# Mutating a minibinder against an RNase H type-1 domain-containing protein

Target, an RNase H type-1 domain-containing protein from Araneus ventricosus: MGIALCFNDSSQSAYGSVVYLKFSHLDETKTAFVISKSRVAPLKKLSLPRLELMAALLGARLIASIREHFAKFNMWTDSKIVIHWIKNNPRRWKTLVQNRVAEIQEKTPPEVYTHVHKLRIMKFRQRKRQKQNKFDLFVKSIY

Starting minibinder, 76 residues: NAIKELKEIIKKKNRKILILEIVEKDGYIYVYVEFELSKYDDDDDDDGGAGIEILQLLLDKNDPNFETQLEIVKKL

The site centres on a target strand spanning Phe33 to Arg39. The binder's third strand pairs with it through backbone hydrogen bonds to target Ser36 and Ser38. The binder's second helix lies against target Ile66 and His69, and its first two strands meet target Lys134, Phe135 and Phe138.

All structures and binding effects described here come from computational prediction, not from experiment. Each mutant is made from and compared with the template, the best design up to that point.

## 1. L55E

L55E leaves predicted affinity about the same, and the template stays. In the third strand, binder Leu55 touches target Ile35 and Lys37. Glutamate gives up Ile35 but forms a salt bridge with Lys37, so the loss and gain may cancel.

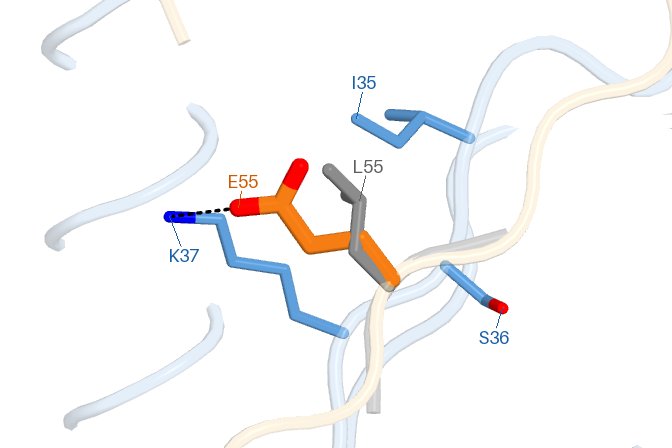
L55E near target Ile35 and Lys37, with the old side chain gray, the new one orange and target residues blue. Here and below, any dashes link polar atoms that lie close in one sampled model; a bond that most other predictions lack is treated as absent in the text.

## 2. E53P

With E53P, predicted affinity is far lower, and the mutation is dropped. Binder Glu53, in the third strand, bridges to target Lys37 and Arg39, whereas the mutant has no reliable placement. Proline removes the charge and fits strands poorly, and either could be responsible.

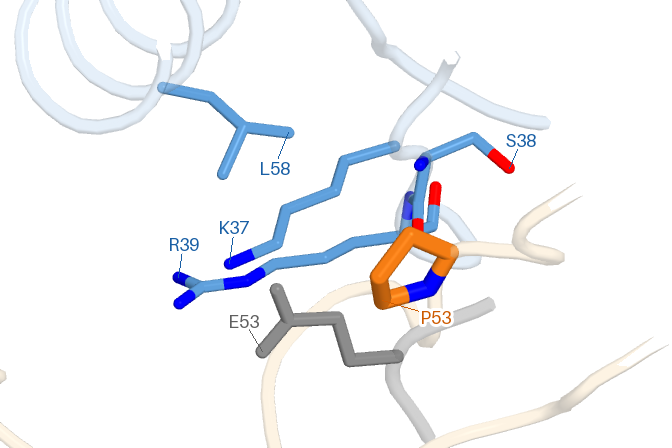
E53P overlaid on the earlier pose, near target Lys37, Ser38 and Arg39.

## 3. T68H

T68H scores above the template and replaces it. In the second helix, binder Thr68 only grazes target His69, but the larger histidine rests against it and forms a hydrogen bond, which probably explains the gain. Binder Leu58 also adds a backbone hydrogen bond to target Val34, while binder Gln56 leaves target Phe138.

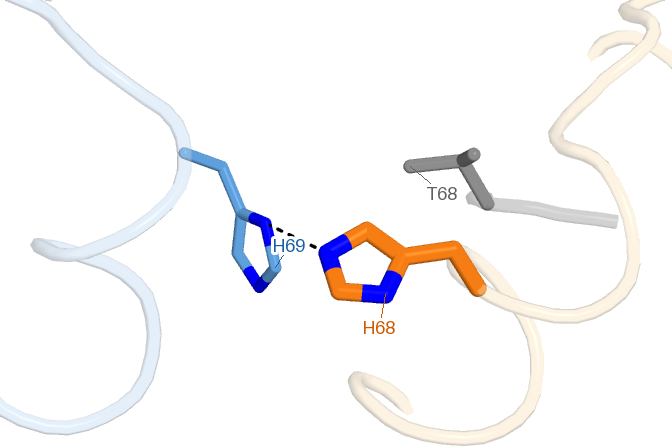
T68H beside target His69.

## 4. S38T, G51S, I52V, H68K

Together, S38T, G51S, I52V and H68K make the modelled interaction much weaker, and none is kept. No dependable pose emerges. The mutant replaces the histidine that bonds to target His69 and alters binder Gly51 and Ile52 beside target Val40, but these effects cannot be separated.

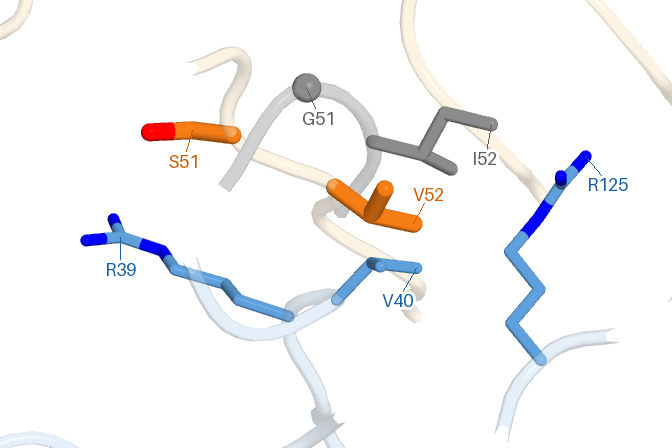
I52V and G51S overlaid on the earlier pose, near target Arg39, Val40 and Arg125.

## 5. V23E, D47G, Q56E, Q69M

Predicted affinity is higher with V23E, D47G, Q56E and Q69M, and all four enter the template. Binder Glu23, in the first strand, and Met69, in the second helix, engage from previously idle positions: one bridges to target Lys131, the other rests on target His69. Binder Glu56 keeps the bonds to target Ser36 and adds contact with Phe33, while loop Gly47 has no lasting partner. Added charge pairing and packing plausibly share the credit.

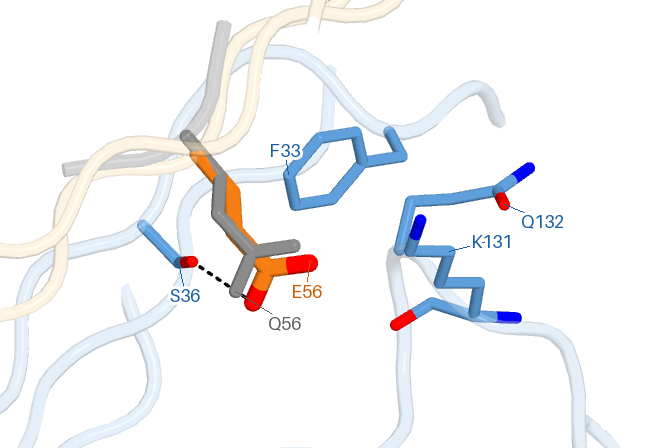
Q56E among target Phe33, Ser36, Lys131 and Gln132.

## 6. G47Y, G48V, E53H, I72L

The mutant carrying G47Y, G48V, E53H and I72L scores far below the template and is discarded. Its position on the target is uncertain. It removes the acid facing target Lys37 and Arg39, replaces two flexible loop glycines and reshapes the helix side chain on target Ile66 and His69. Any of these may contribute.

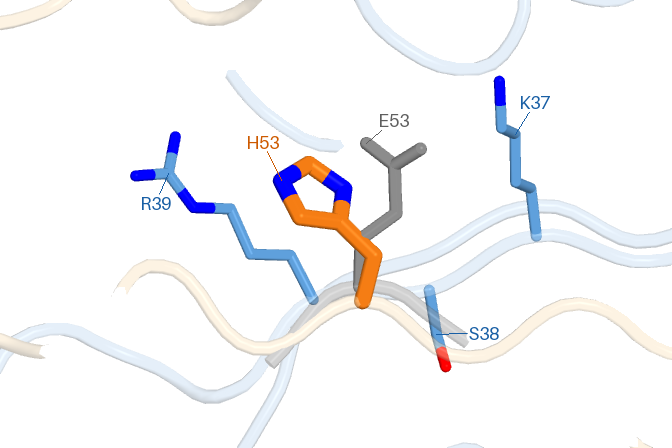
E53H near target Lys37, Ser38 and Arg39.

## 7. Y30R, E34I, Y40F, G48A

Y30R, E34I, Y40F and G48A give a far lower predicted affinity, so the template stands. In the second strand, binder Tyr30 lies against target Lys131, whereas arginine sits near target Arg129 and may be repelled. Binder Ile34 lacks the glutamate's contact with target Phe138. The binder shifts, and its loop Ala48 reaches target Leu43, evidently without compensating.

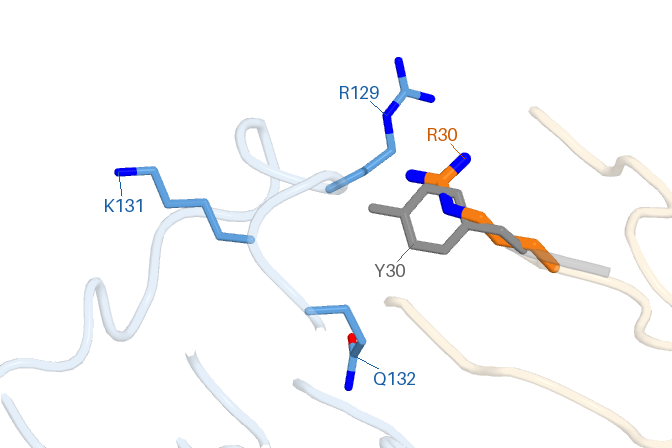
Y30R near target Arg129, Lys131 and Gln132.

## 8. L37G, D46I, L55V, E56D

The modelled interaction gets weaker with L37G, D46I, L55V and E56D, which are set aside. Binder Val55 and Asp56 preserve their predecessors' contacts. In the loop, Gly37 loses leucine's contact with target Arg39, and Ile46 trades a salt bridge to target Arg50 for packing on Met54 and Leu96. Those losses may outweigh the new contacts in the shifted pose.

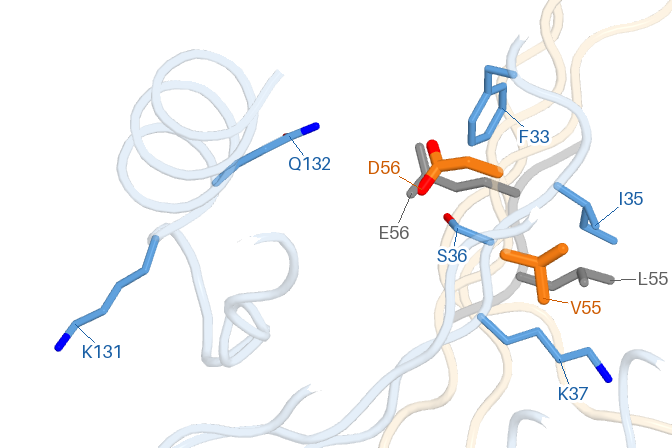
E56D and L55V near target Phe33, Ile35, Ser36 and Lys37.

## 9. E23S, Y40H, G47D, L58Y

Combining E23S, Y40H, G47D and L58Y lowers predicted affinity, and the template is retained. Binder Tyr58 keeps leucine's contacts with target Phe33 and Val34, and loop Asp47 touches target Pro42 and Leu46. Binder Ser23 cannot bridge to target Lys131, a possible cause, although the pose also moves.

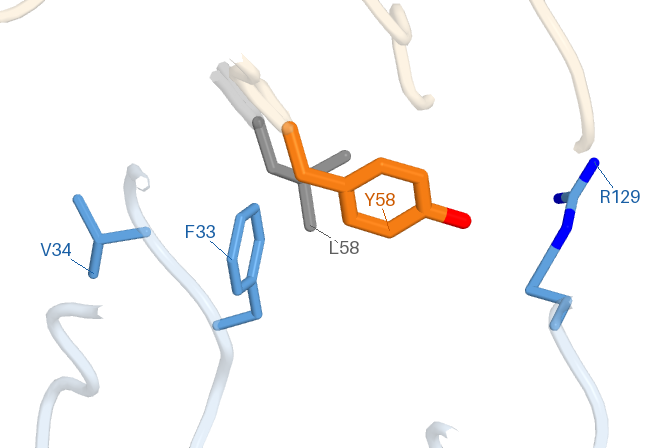
L58Y near target Phe33, Val34 and Arg129.

## 10. D41E

D41E scores level with the template and is not adopted. Neither acid at this binder loop position holds a lasting target contact, so the extra length appears to make little difference.

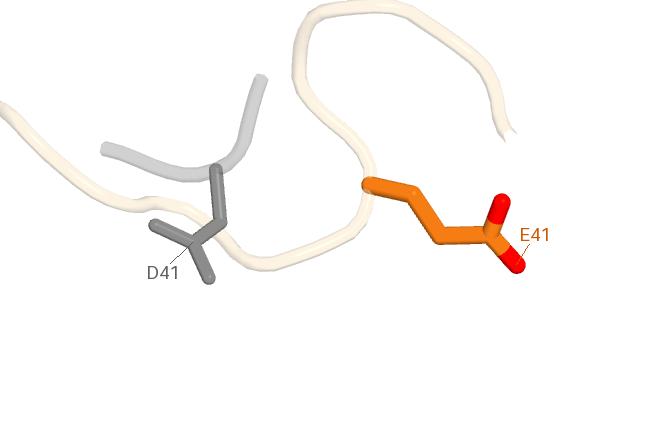
D41E with the old binder overlaid on the new pose and no target residue close enough to draw.

## 11. D45Q, I52D, L55Q, L76V

Predicted affinity is much lower for D45Q, I52D, L55Q and L76V, and all are dropped. As the binder shifts, its Gln45 leaves target Leu96 and its Gln55 leaves target Ile35, although Val76 still reaches Ile35. Binder Asp52 keeps the backbone bond to target Val40 but puts a charge beside that nonpolar residue, which may be costly.

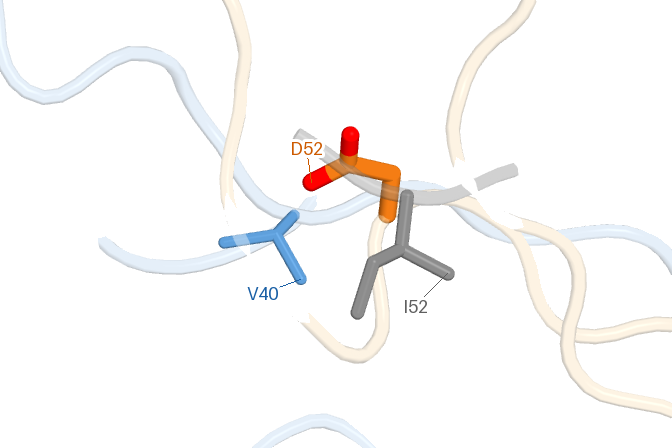
I52D beside target Val40.

## 12. D44E

The modelled interaction is essentially unchanged by D44E, and the template stays. Binder Asp44, in the loop, forms a salt bridge with target Arg100, which glutamate only brushes. That bridge seems to contribute little in this pose.

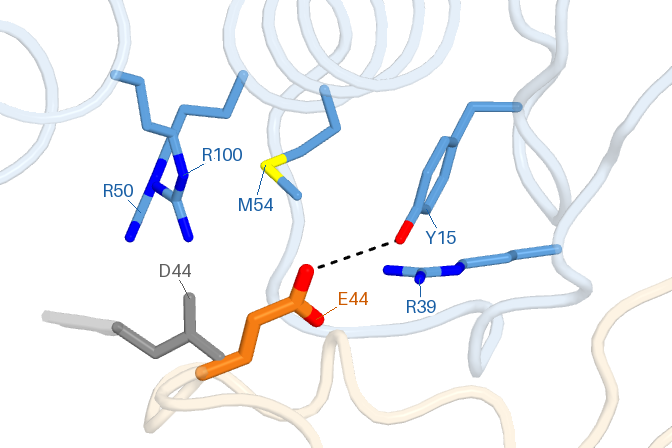
D44E near target Arg39, Arg50 and Arg100.

## 13. D45Y, L55I, E56I, L76Q

With D45Y, L55I, E56I and L76Q, predicted affinity holds steady, and none is carried forward. Binder Ile55 preserves leucine's contacts, while Ile56 keeps only the backbone bond to target Ser36 but gains packing on Phe138. Binder Gln76 hydrogen-bonds to target Lys37 and Ser65. In the shifted pose, binder Tyr45 leaves target Leu96 and binder Glu53 loses its bridge to Lys37, so gains and losses may balance.

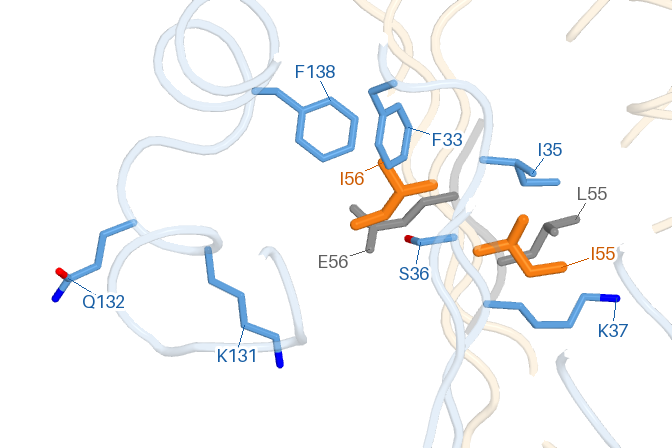
E56I and L55I near target Phe33, Ile35, Ser36, Lys37 and Phe138.

## 14. Y30D, Y32F, D44M, M69L

Y30D, Y32F, D44M and M69L score far below the template and are discarded. The mutant cannot be placed with confidence. It removes the ring lying on target Lys131 and the acid paired with Arg100, and alters the side chain on His69, leaving the cause unresolved.

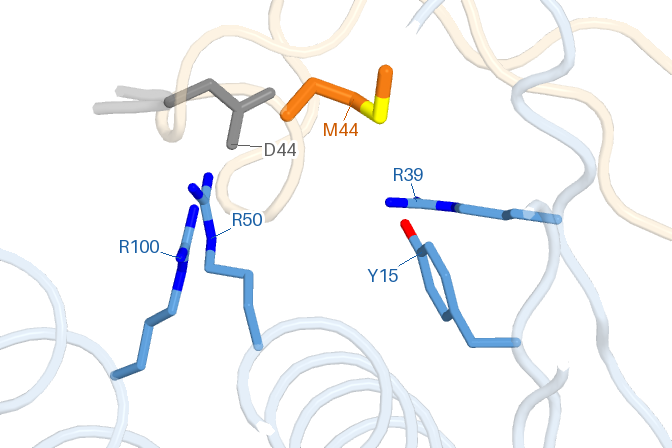
D44M overlaid on the earlier pose, near target Arg39, Arg50 and Arg100.

## 15. D46E, I54F, E56D, L57M

D46E, I54F, E56D and L57M produce a similar predicted affinity, so the template remains. The binder shifts, but its Phe54 and Asp56 keep their backbone bonds to target Ser38 and Ser36, and its Met57 still covers target Ile35. Loop Glu46 exchanges target Leu46 and Arg50 for Lys44. The preserved strand pairing may explain the tolerance.

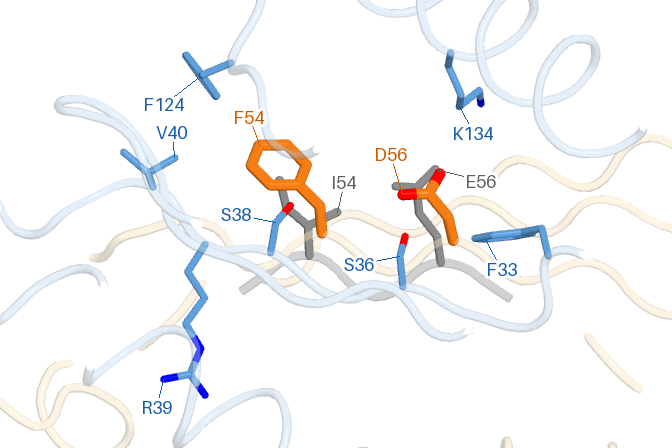
E56D and I54F near target Phe33, Ser36, Ser38 and Val40.

## 16. E34F, D43P, E53D, L57Y

The modelled interaction becomes far weaker with E34F, D43P, E53D and L57Y, and none is kept. No reliable pose is found. Binder Asp53 retains the charge but may be too short for target Lys37 and Arg39. The new rings facing target Phe138 and Ile35, or the loop proline, could also interfere.

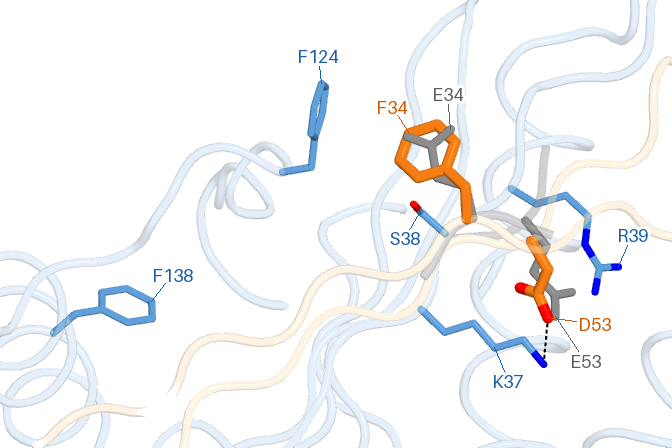
E53D and E34F near target Lys37, Arg39 and Phe138.

## 17. L37I, A50L, L55Q, L58I

Predicted affinity is lower with L37I, A50L, L55Q and L58I, which are set aside. Binder Ile37 still touches target Arg39, but as the pose moves, binder Gln55 loses target Ile35 and binder Ile58 loses the backbone bond to target Val34. Shorter strand pairing is a plausible cost.

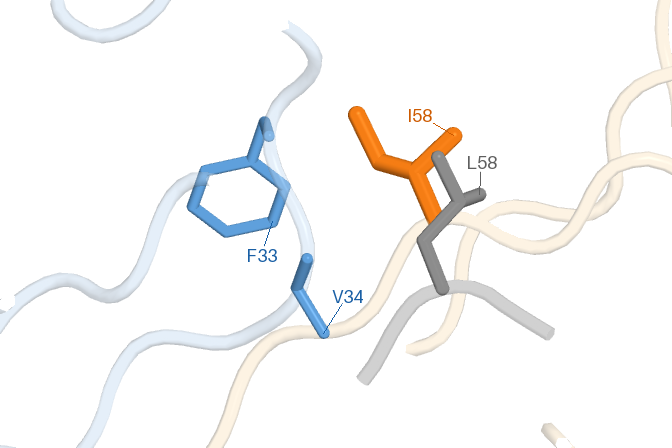
L58I beside target Phe33 and Val34.

## 18. D44E, D45N, D63S, K75S

The mutant with D44E, D45N, D63S and K75S scores far above the template and replaces it. Binder Ser75, in the second helix, hydrogen-bonds to target His69, where lysine has no lasting contact. Loop Glu44 both bridges to and rests on target Arg100, while Asn45 leaves target Leu96 and Ser63 grazes target Ala32.

In the shifted pose, binder Glu56 gains target Arg125 and Phe138, though binder Ile52 loses its backbone bond to target Val40. D44E alone is neutral, so the gain presumably needs at least one of the other mutations.

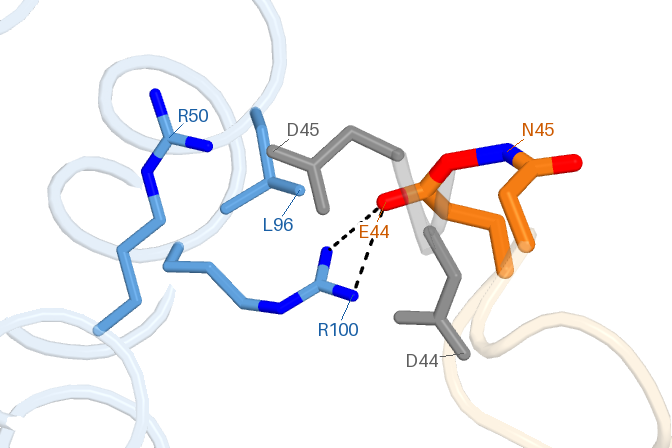
D44E and D45N near target Arg50, Leu96 and Arg100.

## Final design

Mutant 18 is the best overall, with a confidently modelled interface and far higher predicted affinity than the start. It carries V23E, D44E, D45N, D47G, Q56E, D63S, T68H, Q69M and K75S.

Final sequence: NAIKELKEIIKKKNRKILILEIEEKDGYIYVYVEFELSKYDDDENDGGGAGIEILELLLDKNSPNFEHMLEIVKSL

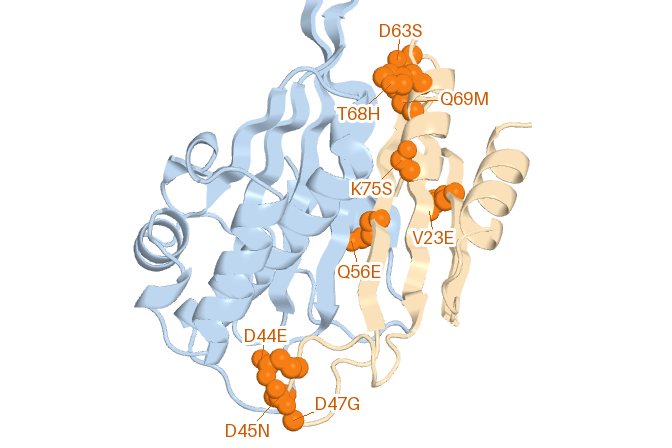
The final complex, with the target pale blue, the binder pale orange and side chains that differ from the start as orange spheres.

## What the target wants

The predictions favor a binder strand paired with the target's, using backbone bonds from binder positions 54, 56, 58 and 60 to target Ser38, Ser36, Val34 and Ala32. Side chains at binder positions 54 to 57 tolerate some variation. Nonpolar binder residues at 57, 59, 69, 72, 73 and 76 cover the patch around target Phe33, Ile35 and Ile66, and binder Tyr30 lies on target Lys134, Phe135 and Phe138.

Acids suit the basic surroundings: binder Glu53 pairs with target Arg39, Asp43 with Arg39 and Arg61, Glu44 with Arg100, Glu56 with Arg125 and Glu21 with Lys134. Target His69 is best served by hydrogen-bonding partners, binder His68 and Ser75.

The predictions argue most directly against proline at binder position 53. Other replacements of Glu53, charged residues in place of Tyr30 and glutamine at 55 also accompany lower predicted affinity, but only alongside other mutations.